The binder covered a surface built mostly of strands, along with the loops adjoining them, on a SecDF P1 head subdomain domain-containing protein from Zooshikella. The starting design was an 88-residue minibinder. All structures and binding effects described here came from computation, and none was measured.

Target sequence: MQKFGLLFVGVLCYQSLVAQADIAFRVNGEDLVASNDDVLFAELNKDSFNSPVIDIELSDEFGKKLARFTGRYIGQRMSISIDGTLVSAGTKIREKIGHKLSVTGLSEQEASRILQSLLLASES

Starting binder: QKPTLVIYISNEDKDMSPEELAAAAQEIADLLQKKYPDVNIEARAYPGFGGQNVDALEAIEDAIEDGEDHVSLNMDKDKIKALIKELQ

Modelled complex:
């Protein structure tokens, strides 16, 4: 079982790193990925209909990468995935997006799971 | 069945109370609904950040034309008042 334990640790590390805290921004088949080190802050808020909104702040360094990425694709649609789950399915880029963003349109259960994933990764 | 556009309005400068922002969002939705009867218009306020800092009416009308299901806008009090006046 030691060989399984070593493969399990390696697989857990890869799956945990990929499955938790990664935020993938995709335009036209091109991905830009924020890792857990790039996520500084995540907070659950509510809109005026009492529906969840997750506010996310990224590092300044990654924010610059995201601004360059989105600045190249103004007028095109960007999808956002968090922890492998699609959370925004094609929002038109109307300006450069920097280090602050919000995720809307989530159920309470989805928002809770995503927030927990983001917070656990930032603690690690 | 008519498509729905949800307009999210953030007020990062916090120059409006949550109650004022929610009321303004509803007024914008009501005015837009009269102008665009073929789209269900919903507007939601929230007290965070993340809305885009762009011309609000241009973004809303582009979203309607493109058949988008949402648009997120960051607006201070002056921009909100100007949008309401423009829609009246």
């Amino acid at each position: 079982m030691q060989k399984f334990g070593l493969l399990f640790v390696g697989v857990l590390c890869y799956q945990s790193l990929v499955a938790q805290a990664d935020i993938a921004f995709r335009v036209n088949g091109e991905d830009l990925v924020a890792s857990n080190d790039d996520v500084l802050f995540a907070e659950l808020n509510k809109d005026s209909f009492n529906s969840p909104v997750i506010d996310i702040e990224l590092s300044d360094e990654f924010g610059k990468k995201l601004a360059r990425f989105t600045g190249r694709y103004i007028g095109q649609r960007m999808s956002i995935s968090i922890d492998g789950t699609l959370v925004s399915a094609g929002t038109k880029i109307r300006e450069k997006i920097g280090h602050k963003l919000s995720v809307t349109g989530l159920s309470e259960q989805e928002a809770s799971r995503i927030l927990q994933s983001l917070l656990l990764a930032s603690e690690s | 069945q008519k498509p729905t556009l949800v307009i999210y309005i953030s007020n990062e400068d916090k120059d409006m109370s949550p109650e004022e922002l929610a009321a303004a969002a509803q007024e914008i939705a009501d005015l837009l609904q009269k102008k665009y009867p073929d789209v269900n218009i919903e507007a939601r306020a929230y007290p965070g950040f993340g809305g885009q800092n762009v011309d609000a009416l241009e973004a809303i009308e582009d979203a309607i034309e493109d058949g988008e299901d949402h648009v997120s806008l960051n607006m201070d009090k002056d921009k909100i008042k100007a949008l309401i006046k423009e829609l009246q």

The binder's second strand lay against target residues D47 to V53, the loop after it reached D55 and K100, and its second helix and a neighbouring loop faced R77, K92 and R94. Each design was compared with the best so far, the incumbent.

With E12L+P47G+E68I, the binder was expected to bind far less tightly. Binder E12 had formed a salt bridge with target K100, and E68 with R77 and R94, while P47 only grazed target K46. Hydrophobic replacements cannot pair with those charges, but no reliable pose emerged, and no single mutation could be blamed.

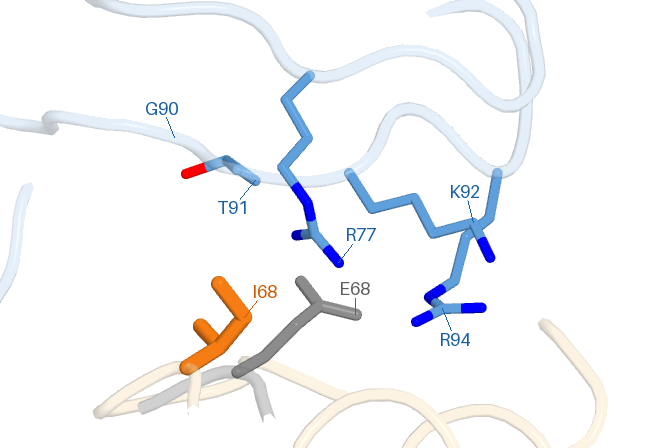
E68I is shown near target R77, K92 and R94, with the old side chain gray, the new one orange and target residues blue. In every panel, a dashed line is a polar contact in that particular model; the text follows the consensus of the predictions, so the two can differ.

Taken on its own, V54L appeared to disfavor predicted binding. Leucine rested against target R94 and E95 as valine had in this loop, but binder Q52 lost its hold on R94 and E42 left target F49. A new salt bridge from binder D66 to R94 evidently did not compensate.

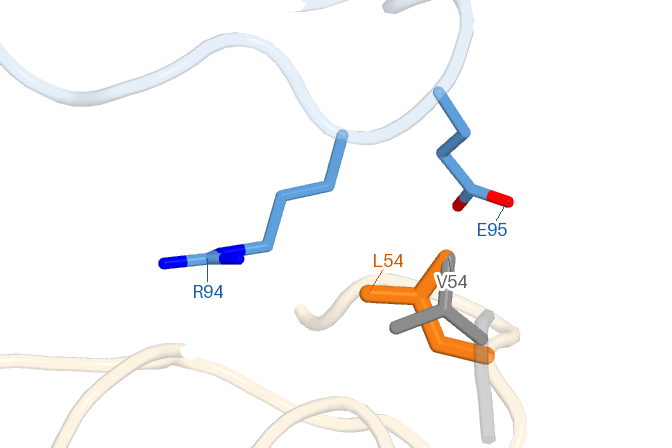
V54L is shown with target R94 and E95.

For modelled engagement of the target, A22S+D66Q+V71W was a large loss. Binder A22 had skimmed target S48, D66 had paired with K92, and V71 had leaned on R94. Removing a charge or crowding R94 with tryptophan might have hurt, but the model gave no dependable arrangement to inspect.

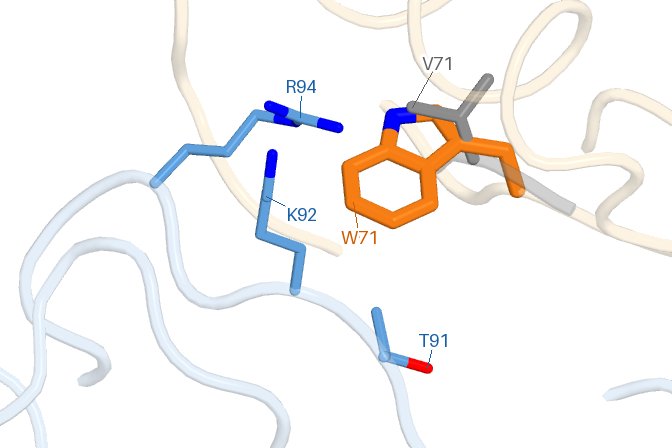
V71W is shown with target T91, K92 and R94.

Against the incumbent, V54M lost on predicted affinity. Methionine kept target R94 but gave up E95, and several contacts elsewhere disappeared, including the bridge from binder E12 to target K100. Together with leucine, it suggested that this position suited a compact side chain.

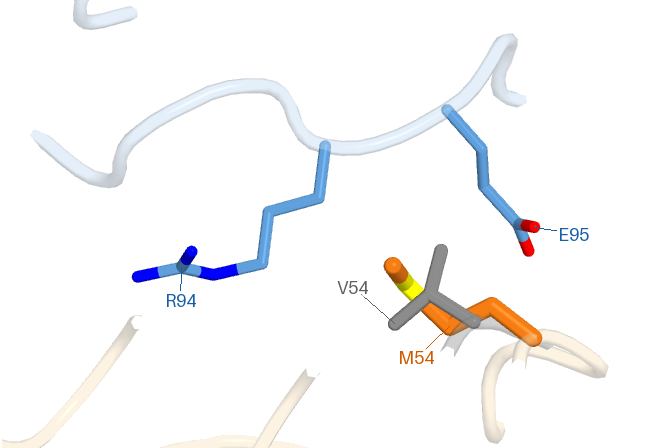
V54M is shown with target R94 and E95.

The outcome of A22L was a large loss of computed binding. In the first helix, leucine made as little contact with target S48 as alanine had. Binder Y46 gained a hydrogen bond to target D55, but Q52 lost its bonds to the backbone of R94 and E95, and E42 left target F49. The added bulk may have shifted the binder.

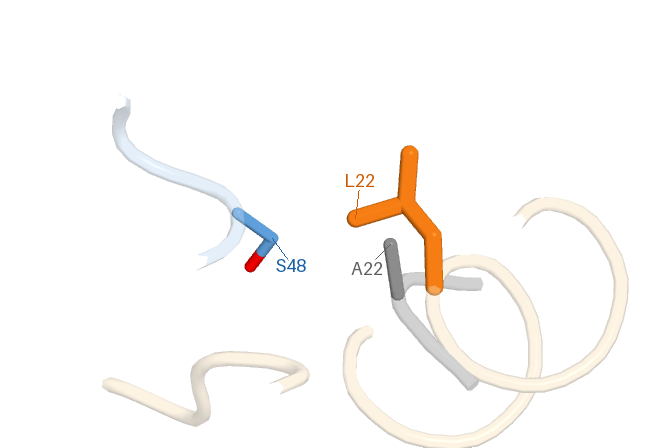
A22L is shown with target S48.

With E12H+E42W+G48A, binding was predicted to be much weaker. Histidine did not maintain the bridge to target K100, tryptophan lay on target F49 as glutamate had, and binder position 48 still only brushed D55. Binder G50 gained a backbone hydrogen bond to target S102. The lost bridge was a plausible cause, though it was not isolated.

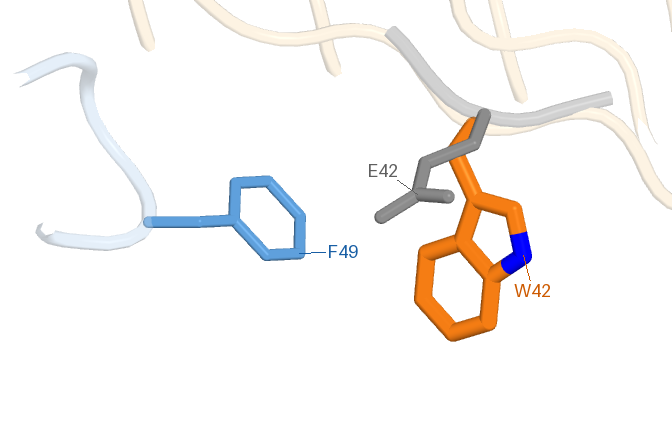
E42W is shown with target F49.

Taken together, A45P+Q52H+D62L appeared to disfavor binding strongly in the model, and left the pose uncertain. Binder A45 had bonded backbone to backbone with target S48, Q52 to the backbone of R94 and E95, and D62 had bridged to K92 and R94. Proline has no amide hydrogen to donate and leucine has no charge, so several anchors were probably threatened at once.

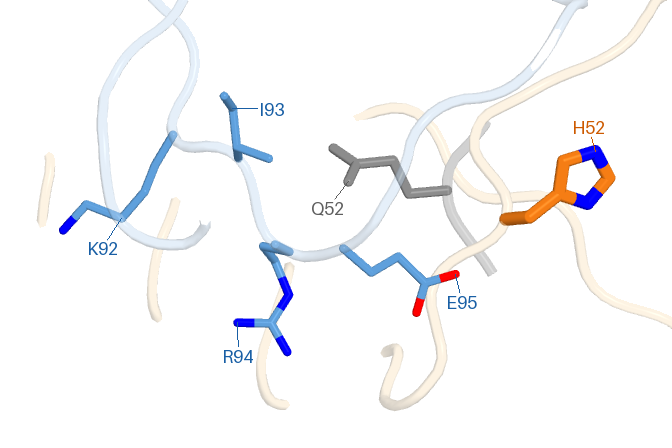
Q52H is shown with target K92, R94 and E95.

For predicted engagement of the target, E42Q was an improvement. On the second strand, glutamine lay against target F49 just as glutamate had, so the contacts did not explain the gain. Shedding a charge beside an aromatic ring may have eased partial burial. This design became the incumbent, and E42Q was carried forward.

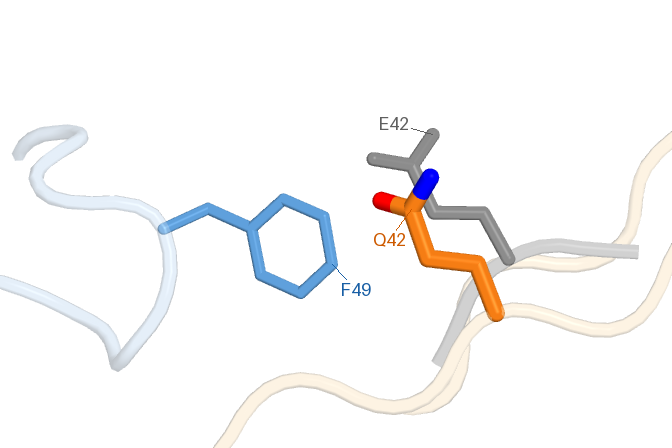
E42Q is shown with target F49.

Against the new incumbent, E12D+R44I+F49W lost heavily on computed affinity. The shorter aspartate no longer held target K100. Isoleucine preserved packing on target D47 and F49 but forfeited arginine's salt bridge to D47 and hydrogen bond to S51. At binder position 49, tryptophan traded target I56 and E57 for L101 and S102. Each mutation could have contributed.

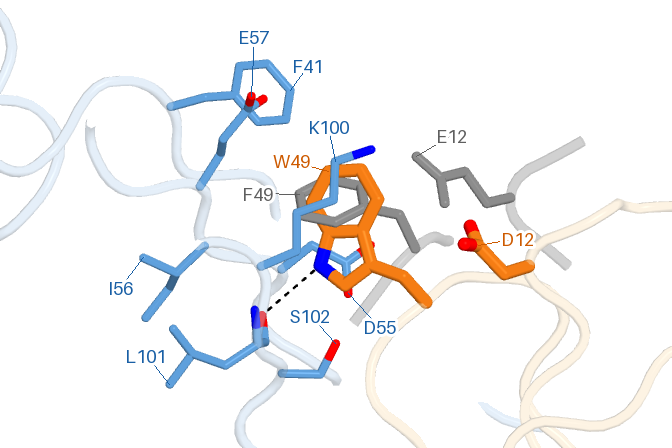
F49W and E12D are shown with target F41, D55, I56, K100 and L101.

The outcome of A45R+Y46W+G48T was a steep drop in modelled binding, with no trustworthy pose. In the incumbent, binder A45 bonded to target S48, while Y46 lay across N45, D47 and V53 and hydrogen-bonded to D55, near the lightly engaged G48. Three larger side chains may have overfilled this stretch, and tryptophan also lacks tyrosine's hydroxyl.

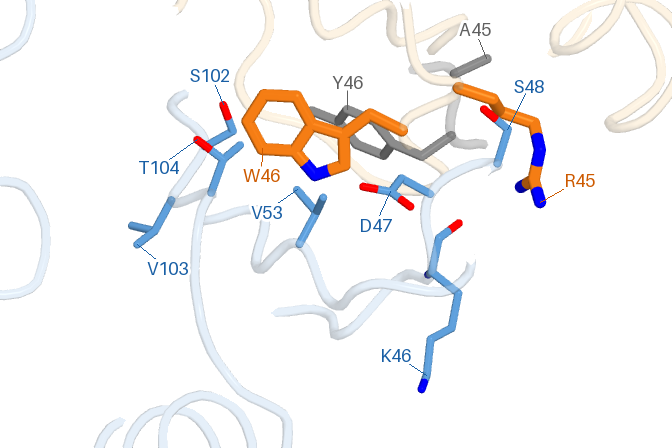
Y46W and A45R, laid onto the earlier design's pose, are shown with target D47, S48, V53 and S102.

With D66E, the binder was expected to bind less tightly. The longer acid on the second helix kept target K92 and also reached R77, but binder F49 lost contact with target F41. An extra salt bridge thus did not guarantee a better design.

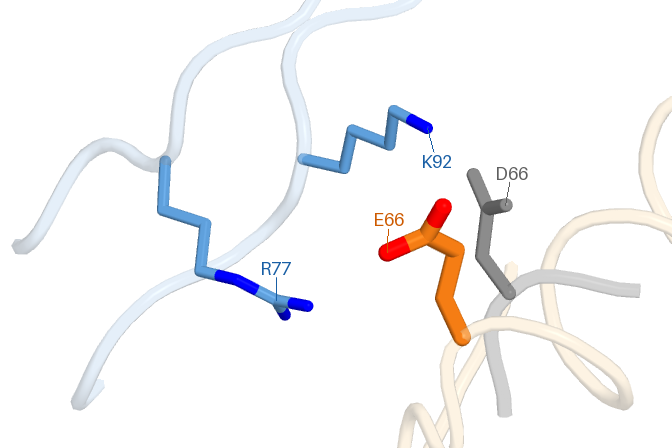
D66E is shown with target R77 and K92.

By itself, R44L appeared to disfavor predicted binding sharply. Like isoleucine earlier, leucine kept the packing on target D47 and F49 but lost the polar links to D47 and S51. Binder Q42 also left target F49, and new contacts with L101, K92 and R94 did not make up the difference. Arginine's charged tip therefore seemed to matter.

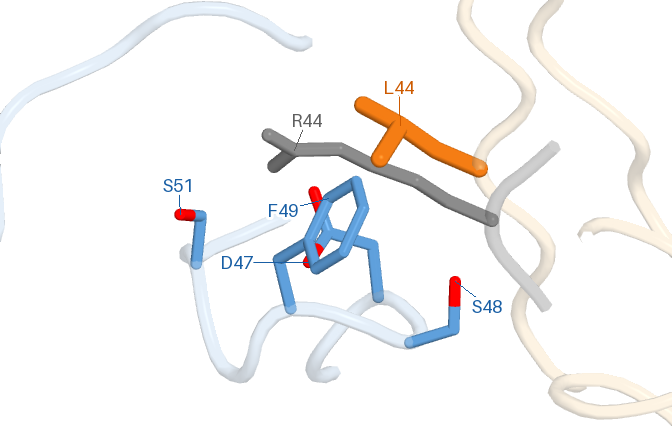
R44L is shown with target D47, F49 and S51.

For computed engagement of the target, P47N was a loss. The loop proline had only grazed target N45 and K46, and asparagine made no lasting contact. So small a change at the interface offered little explanation.

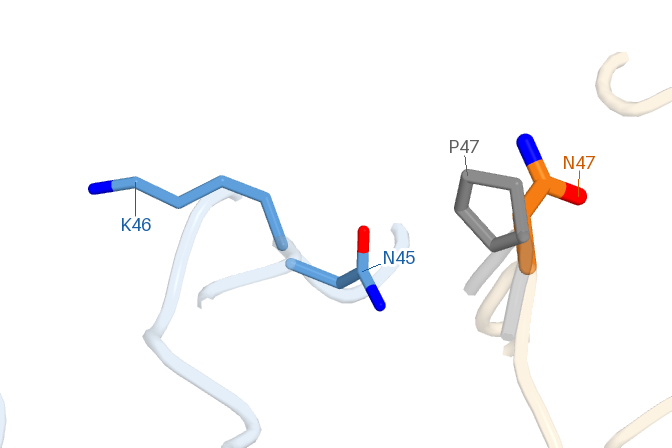
P47N is shown with target N45 and K46.

Against the incumbent, E12R lost on modelled affinity. Arginine put a positive charge where glutamate had paired with target K100 and found no stable partner, while binder Q42 left target F49. Histidine and aspartate had also failed to keep the bridge, suggesting that it required both charge and reach.

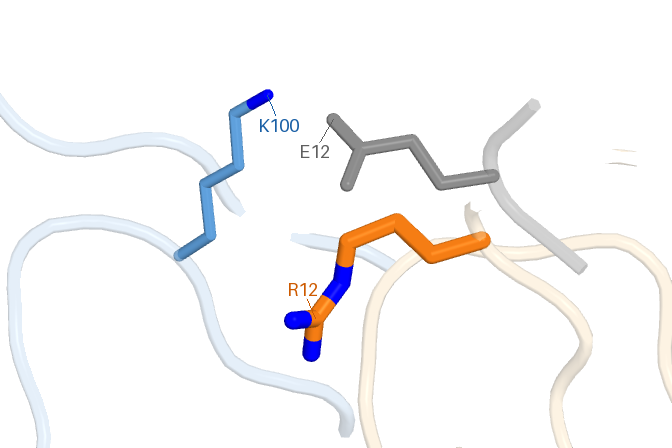
E12R is shown with target K100.

The outcome of E68Y was a large loss of predicted binding. Tyrosine lay against target R77 and K92 but could not replace glutamate's salt bridge to R77. Elsewhere, binder F49 exchanged target F41 for L101, and Q52 bonded to the backbone of K92. This basic patch seemed to prefer an acid to a ring.

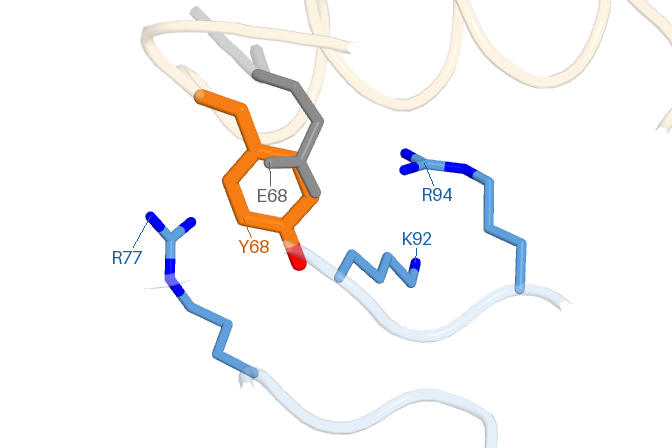
E68Y is shown with target R77, K92 and R94.

With V6A+D13A+P47N, the binder was expected to bind more tightly. Binder positions 6 and 13 had no consistent target contact before or after, N47 only brushed target N45, and Q42 left target F49, so the contacts did not account for the gain. Since P47N alone had been unfavorable, the benefit presumably depended on one or both alanines, perhaps in combination with it. All three mutations were retained.

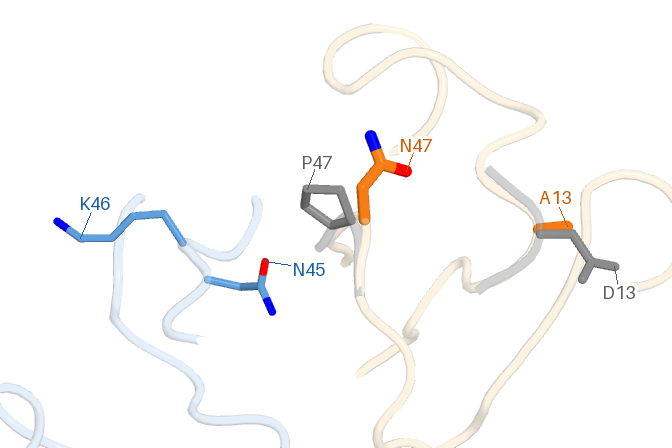
P47N and D13A are shown with target N45 and K46.

The best design overall was thus V6A+D13A+E42Q+P47N, predicted to bind far better than the start, with a confidently modelled interface.

Final binder: QKPTLAIYISNEAKDMSPEELAAAAQEIADLLQKKYPDVNIQARAYNGFGGQNVDALEAIEDAIEDGEDHVSLNMDKDKIKALIKELQ

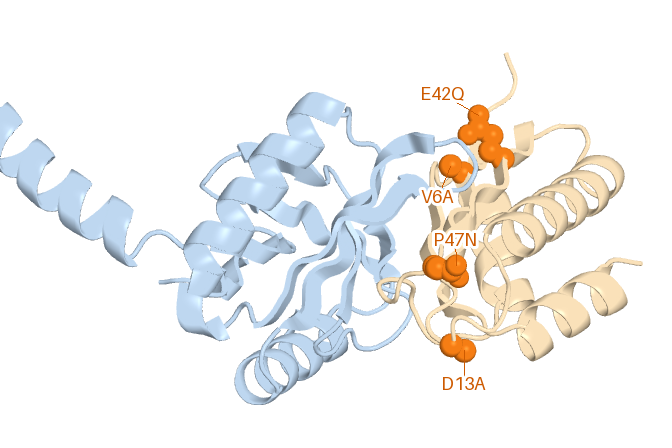
The final complex is shown with the target pale blue, the binder pale orange and the side chains that differ from the start as orange spheres.

The predictions favored a binder that matched this target's charges: arginine at binder position 44 for target D47 and S51, glutamate at 12 for K100, and acids at 62, 66 and 68 for R77, K92 and R94. The favored interface also kept binder Y46 over target V53 and D55, binder F49 against F41, I56 and K100, and backbone bonds from binder A45 and G50 to target S48 and S102, although these positions were never varied singly. Binder Y8 and H70 added contacts with target T104 and T91.

The models disfavored replacing the charged anchors at 44 and 68 with uncharged side chains, reversing the charge at 12, lengthening D66, and adding bulk at 22 or 54. They preferred glutamine to glutamate at 42, and their gains came from modest changes at or beyond the interface's edge, with the charged anchors left intact.